Biochemist: The target is a YrhB family protein from Streptomyces, possibly just one domain of it, and the binder is a nanobody.

Target: MIEESRARELAEEFAKGYSLEMEFAIMPRPPVRRGDIAYFGCQSATFLRTRNWRDMAVGGGPVAVNLVTGECRMLGADEAAEMEL

Starting nanobody: QVQLVESGGGLVQAGDSLRLSCAASGRTFSILYMGWFRQAPGKERERVASILRTFSLIDYADSVKGRFTISRDNAKRTLYLQMNTLKPEDTAVYYCAALDTSGNAYWGQGTQVTVSS

In silico complex, binder last:
């Protein structure tokens, strides 16, 4: 299985390239693990720098990293809410 | 869709403590961010403390760091602000705020905190 530090690197690369309109970044917080999936908190890079809520992205759900395959995906806001993430 | 009601304000002396509460009701499961803001007379509203939902990213204004503590009771859907070692400079109307997953912002009506020297 992929170690957490490597999974974080994959999530960071995925988030940075995710959106044409906004750069996303991974929160400086531990992931939530559920089975073989690690969920990394994700937010606009601007908000993580400024901490101004006006800079928050509302569609930047957690990044899910499959610890077996290394595949990444961005959760939608409604999906994340239902998963309590 | 989300209603916020603050309580716990009052008149206290410098050095005292107060705990503010913000009761949330309605569609609270969609809240991403909750925070406390304050506005003193003649000044702009400023963030005091904030918390993101599941990854618990907490921020404080420099002026309150070490004195104030934000916390949340998810079962009661209540946000708290514990304010210790209060100073006259902390006198303001304190507002609870929330941001949901659709980008809507919600504000309470505010609670007055007055700290006499």
């Amino acid at each position: 299985m992929i170690e957490e530090s490597r999974a974080r690197e994959l999530a960071e690369e995925f988030a940075k390239g995710y959106s044409l309109e906004m750069e996303f970044a991974i929160m400086p917080r531990p992931p939530v693990r559920r089975g073989d999936i690690a969920y990394f908190g994700c937010q606009s890079a601007t908000f993580l720098r400024t901490r101004n809520w006006r800079d928050m992205a509302v569609g930047g759900g957690p990044v899910a990293v499959n610890l077996v395959t290394g595949e990444c995906r961005m959760l939608g806001a409604d999906e994340a809410a239902e998963m309590e993430l | 869709q989300v209603q916020l009601v603050e309580s716990g304000g009052g008149l206290v002396q410098a050095g005292d403590s107060l705990r503010l509460s913000c009761a949330a009701s309605g569609r609270t499961f969609s809240i991403l961010y909750m925070g406390w803001f304050r506005q003193a007379p003649g000044k702009e509203r400023e963030r005091v403390a904030s918390i993101l939902r599941t990854f618990s990213l907490i921020d404080y204004a420099d002026s309150v760091k070490g004195r104030f503590t934000i916390s949340r009771d998810n079962a009661k859907r209540t946000l708290y602000l514990q304010m210790n070692t209060l100073k006259p400079e902390d006198t303001a109307v304190y507002y609870c705020a929330a941001l949901d997953t659709s980008g809507n912002a919600y504000w309470g009506q505010g609670t007055q905190v007055t700290v006499s020297s």

Where does it sit?

Structural biologist: On a largely nonpolar surface of helices, strands and loops, including the target's Phe40, Arg51, Trp53 and Met56. All structures and outcomes here are computed, not measured. Numbering is sequential along each chain, with no antibody scheme.

Biochemist: Each mutant is built on the incumbent, the best design so far. The binder's Leu32 in CDR1 touches target Val58, and Asp59 in CDR2 forms a salt bridge with target Arg51. Will Leu32→Gln with Asp59→Arg strengthen binding?

Structural biologist: No, predicted binding is far weaker, with no reliable pose. Arginine may repel Arg51, but the two effects cannot be separated.

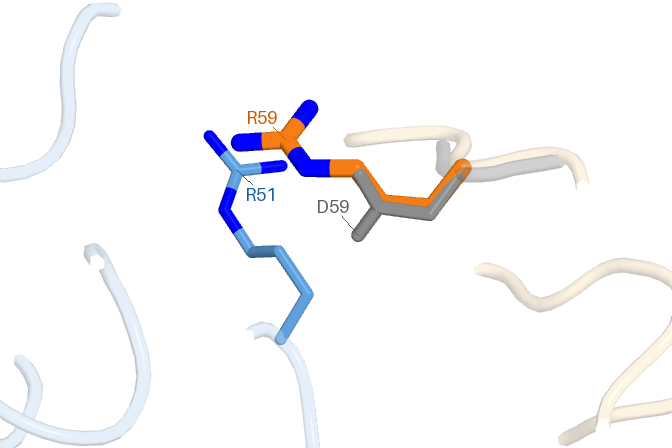
Asp59→Arg overlaid on the earlier pose near Arg51, with the old side chain gray, the new orange and target residues blue. Here and below, any dashes link polar atoms that lie close in one sampled model; the description keeps to bonds found in a majority of the models.

Biochemist: Phe55 in CDR2 nestles among the target's Met27, Val32, Tyr39, Phe40, Gly41 and Pro62. How would Phe55→Val shift binding?

Structural biologist: It would likely weaken sharply, leaving the placement uncertain. Valine is probably too small for this hydrophobic pocket.

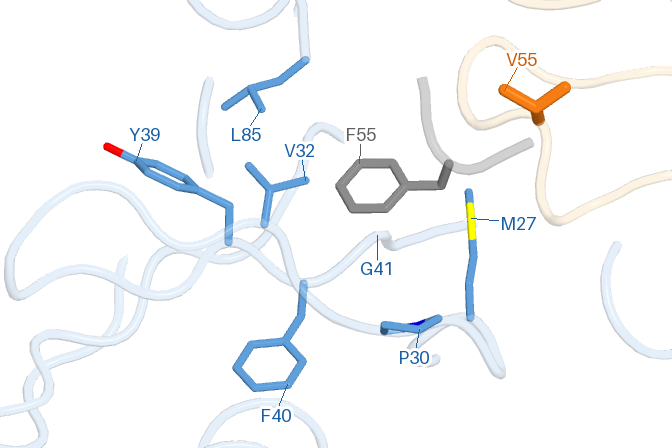
Phe55→Val overlaid on the earlier pose near Val32, Tyr39 and Phe40.

Biochemist: Tyr33 in CDR1 lies against target Trp53 and Met56. Is Tyr33→Arg likely to make the binder stickier?

Structural biologist: No, likely far less sticky, with no dependable complex. A flexible, charged chain presumably substitutes poorly for a ring here.

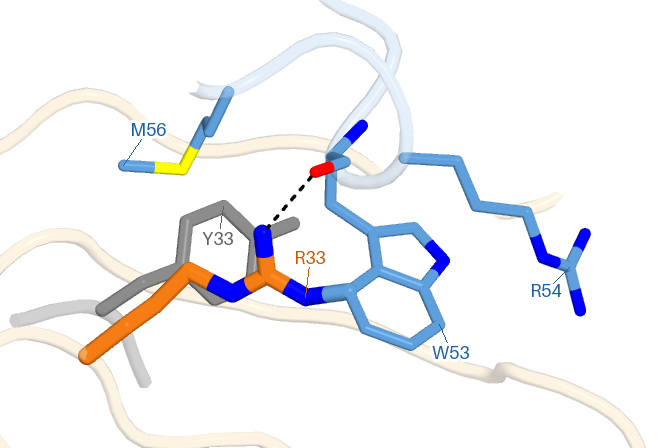
Tyr33→Arg beside Trp53, Arg54 and Met56.

Biochemist: The binder's Arg53 in CDR2 contacts target Ala81. Does Arg53→Ser tend to improve or spoil binding?

Structural biologist: It spoils predicted binding badly, and the pose is unresolved. That modest contact does not explain such a loss.

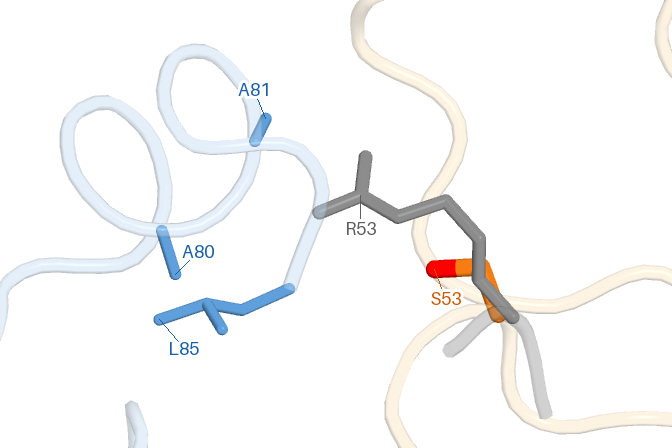
Arg53→Ser near Ala80, Ala81 and Leu85.

Biochemist: Will Tyr33→Leu, at the ring against target Trp53 and Met56, let the binder engage more strongly?

Structural biologist: No, much less strongly in the prediction, with no trustworthy pose. Hydrophobicity alone seems insufficient without a broad, flat face.

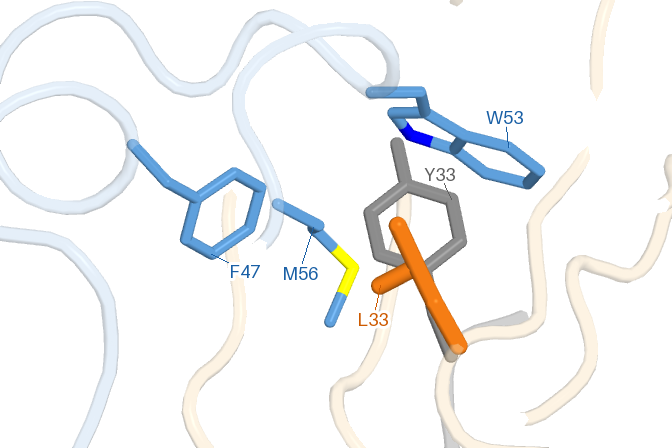
Tyr33→Leu beside Phe47, Trp53 and Met56.

Biochemist: Leu57 in CDR2 rests on target Arg51, and Leu99 in CDR3 on target Trp53 and Met56. How would binding shift with Leu57→Tyr and Leu99→Trp?

Structural biologist: It would likely weaken greatly, and no clear arrangement emerges. Either larger ring could crowd the interface.

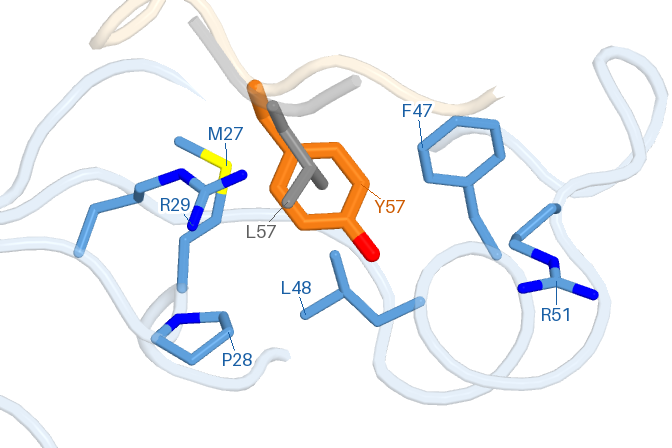
Leu57→Tyr near Met27, Phe47 and Arg51.

Biochemist: Is Phe55→Asn, in the target pocket around Tyr39 and Phe40, likely to make it stickier?

Structural biologist: No, likely much less sticky, without a credible pose. A small amide probably underfills the pocket and is costly to strip of water.

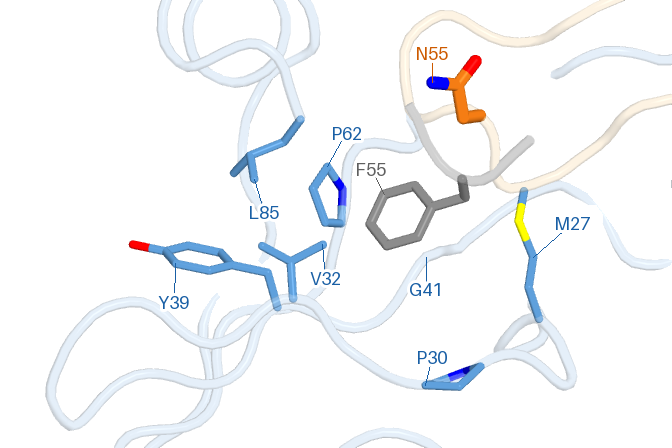
Phe55→Asn near Val32, Tyr39 and Pro62.

Biochemist: Leu57 meets target Arg51, while Ala98 in CDR3 only grazes target Trp53. Do Leu57→Ile and Ala98→Lys improve or spoil binding?

Structural biologist: They are predicted to spoil it severely, leaving the docking in doubt. Altered branching or a bulky new charge could be responsible.

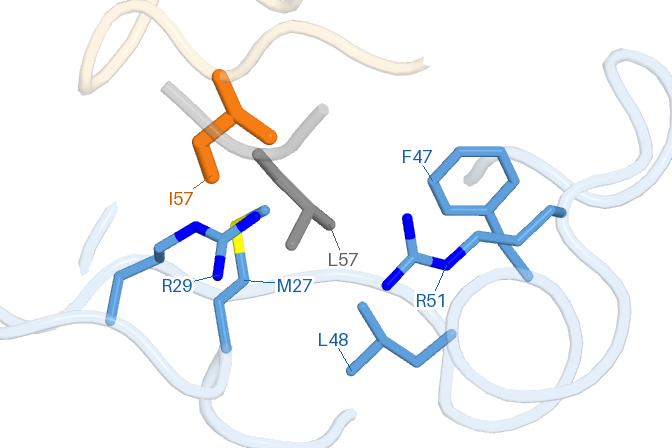
Leu57→Ile near Phe47, Leu48 and Arg51.

Biochemist: Will Asp59→Glu, at the salt bridge to target Arg51, make engagement stronger?

Structural biologist: No, computed binding is far weaker, with no settled pose. The charge is unchanged, so aspartate's shorter reach apparently matters.

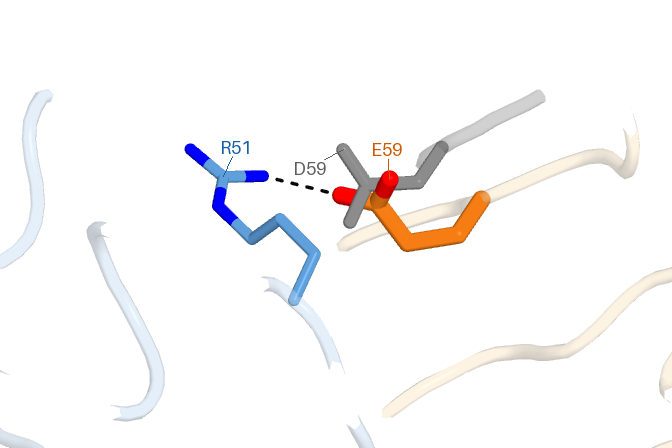
Asp59→Glu beside Arg51.

Biochemist: How would binding respond to Phe55→Ile, within that same hydrophobic target pocket?

Structural biologist: It would likely fall steeply, with no convincing placement. Taken with valine and asparagine, this suggests the pocket needs the ring's size and shape.

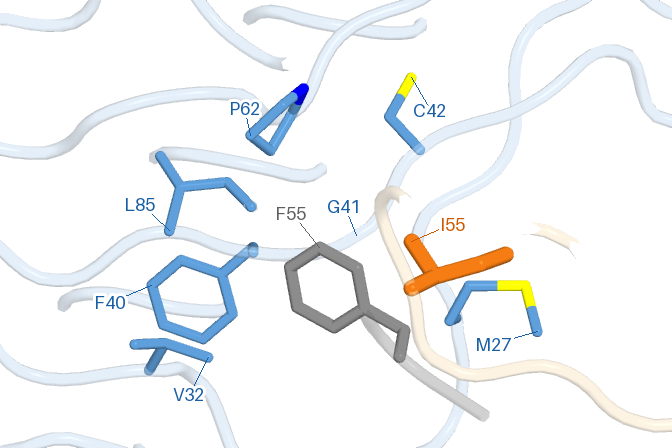
Phe55→Ile near Val32, Phe40 and Pro62.

Biochemist: Is Arg53→Glu, reversing the charge next to target Ala81, likely to make it stickier?

Structural biologist: No, likely far less sticky, and the pose is unreliable. Arg53 has no salt bridge with the target to lose, so the cause is unclear.

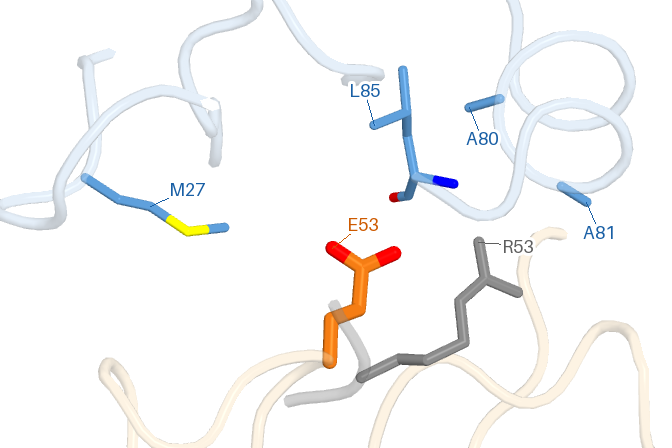
Arg53→Glu overlaid on the earlier pose near Ala80, Ala81 and Leu85.

Biochemist: Thr54 in CDR2 hydrogen-bonds to the backbone of target Leu85. Does Thr54→Met help or spoil binding?

Structural biologist: It improves predicted binding, and this mutant becomes the incumbent. Met54 reaches the target's Met27, Gly41, Cys42, Gly61 and Pro62. Burying its long, nonpolar chain probably outweighs losing both the hydrogen bond and the contact between the binder's Leu52 and target Phe47.

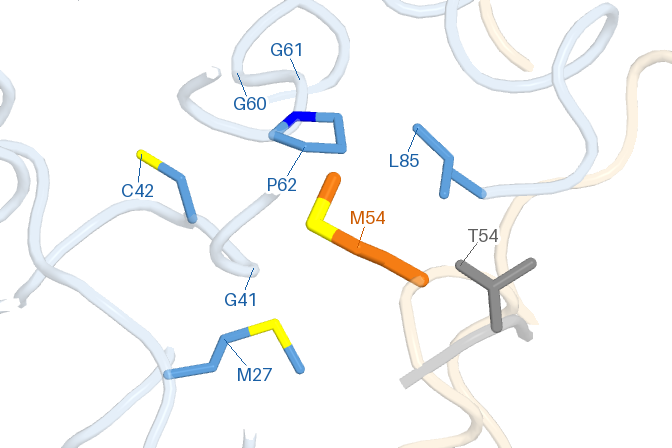
Thr54→Met among Met27, Cys42, Pro62 and Leu85.

Biochemist: With Met54 in place, will Tyr33→Asn, facing target Trp53 and Met56, strengthen engagement?

Structural biologist: No, it is expected to be much weaker, with no firm pose. Asparagine probably covers too little of those nonpolar side chains.

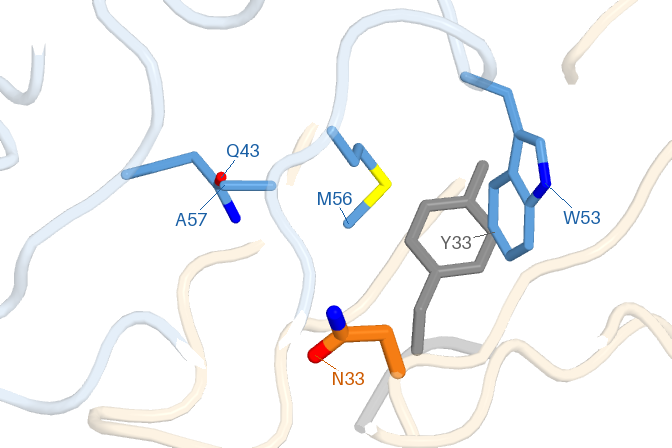
Tyr33→Asn near Trp53 and Met56.

Biochemist: Leu52 in CDR2 now touches target Met27 and Met56. How would Leu52→Thr shift binding?

Structural biologist: It would probably strengthen, making this the incumbent. Thr52 contacts target Phe47 instead, and Tyr33 gains Phe47 too. Met54 picks up target Leu85 while giving up Met27, Gly41 and Cys42. The smaller side chain may let its neighbors settle more comfortably.

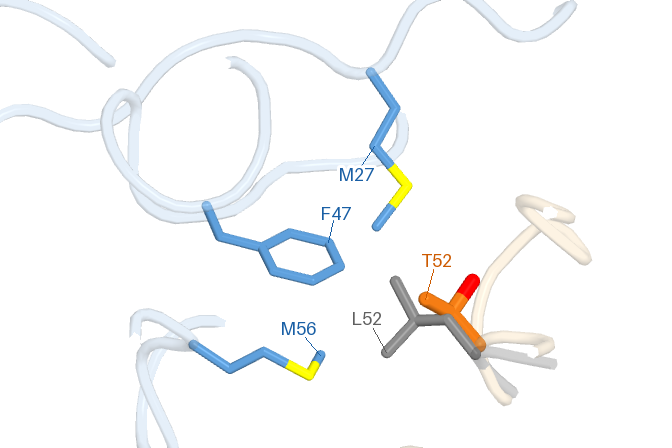
Leu52→Thr near Met27, Phe47 and Met56.

Biochemist: On that background, is Asp59→Lys, opposite its salt-bridge partner Arg51, likely to make it stickier?

Structural biologist: No, likely much less sticky, with the placement uncertain. Lysine presumably turns attraction into repulsion.

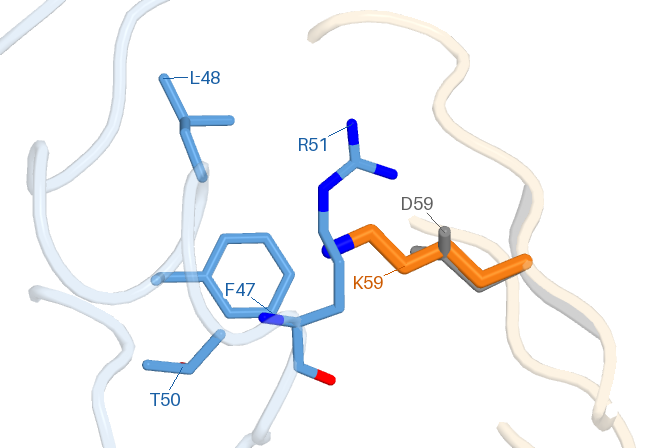
Asp59→Lys overlaid on the earlier pose near Leu48 and Arg51.

Biochemist: Leu32 now contacts target Met56 and Val58, and Asp59 still pairs with Arg51. Do Leu32→Lys and Asp59→Glu improve or spoil binding?

Structural biologist: They badly spoil predicted binding, and no dependable pose remains. Glu59 alone did likewise earlier, so this says little about Lys32.

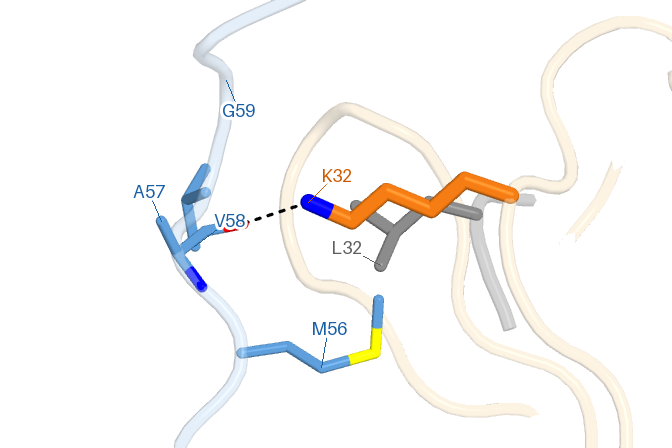
Leu32→Lys near Met56, Ala57 and Val58.

Biochemist: Tyr33 now lies against target Phe47, Trp53 and Met56. Will Tyr33→Trp engage them more strongly?

Structural biologist: No, predicted binding is about as strong, so tyrosine stays. Tryptophan keeps all three partners, suggesting that an aromatic face matters and extra size adds little.

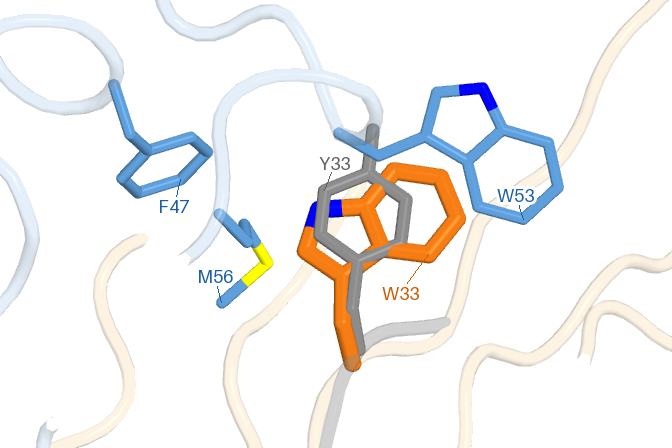
Tyr33→Trp against Phe47, Trp53 and Met56.

Biochemist: Arg53 now only skims target Ala81 and Leu85, while Thr101 in CDR3 brushes target Val58 and Ala77. How would Arg53→Thr with Thr101→Ser shift binding?

Structural biologist: It would probably strengthen, and both replacements are kept. Thr53 has no steady target contact, and Ser101 brushes the same pair. Elsewhere, Met54 gains target Ala80, Phe55 gains Leu85 and Leu57 gains Met27, while Leu32 loses Met56. CDR2 may reseat slightly, but neither replacement can take the credit alone. The contacts do not explain why threonine is tolerated here when serine and glutamate were not in the starting design.

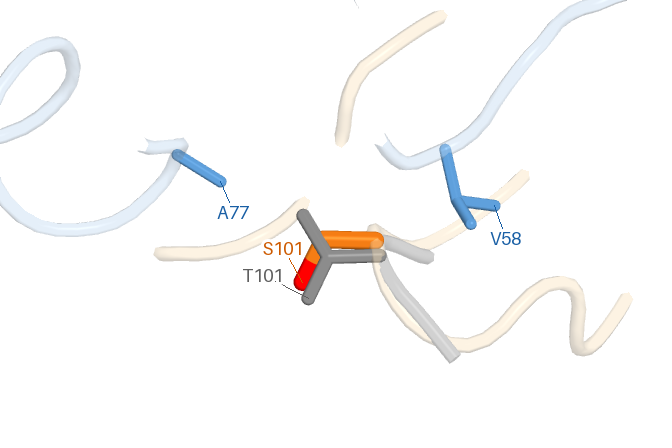
Thr101→Ser near Val58 and Ala77.

Biochemist: Which design comes out best overall?

Structural biologist: That last mutant, carrying Leu52→Thr, Arg53→Thr, Thr54→Met and Thr101→Ser. It is predicted to bind far better than the start, with a confidently modelled interface.

Final nanobody: QVQLVESGGGLVQAGDSLRLSCAASGRTFSILYMGWFRQAPGKERERVASITTMFSLIDYADSVKGRFTISRDNAKRTLYLQMNTLKPEDTAVYYCAALDSSGNAYWGQGTQVTVSS

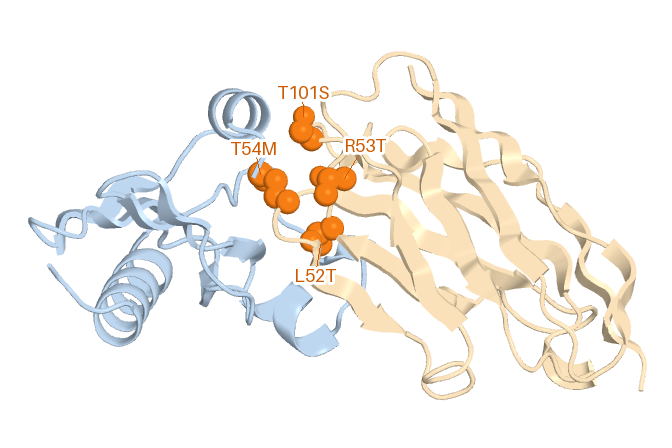
The final complex, with the target pale blue, the binder pale orange and the changed side chains as orange spheres.

Biochemist: So what does this target want from a binder?

Structural biologist: The predictions favor two aromatic anchors and a closely fitted salt bridge. Phe55 fills the target pocket around Val32, Tyr39, Phe40 and Pro62, while its backbone hydrogen-bonds to Arg29 and Leu85. Tyrosine or tryptophan at binder position 33 covers target Phe47, Trp53 and Met56, with the binder's Phe37, Ala97, Leu99, Ala105 and Trp107 also surrounding Trp53. Asp59 pairs with target Arg51, whose backbone accepts a hydrogen bond from the framework's Arg47.

Around these, the predictions favor a long, nonpolar methionine at binder position 54 and a compact threonine at 52. Thr53 and Ser101 are supported only as a pair, and the leucines at 32, 57 and 99 were never changed singly. The changes to avoid are removing either aromatic ring, lengthening Asp59 or reversing its charge, and putting serine or glutamate at 53, at least in the starting design.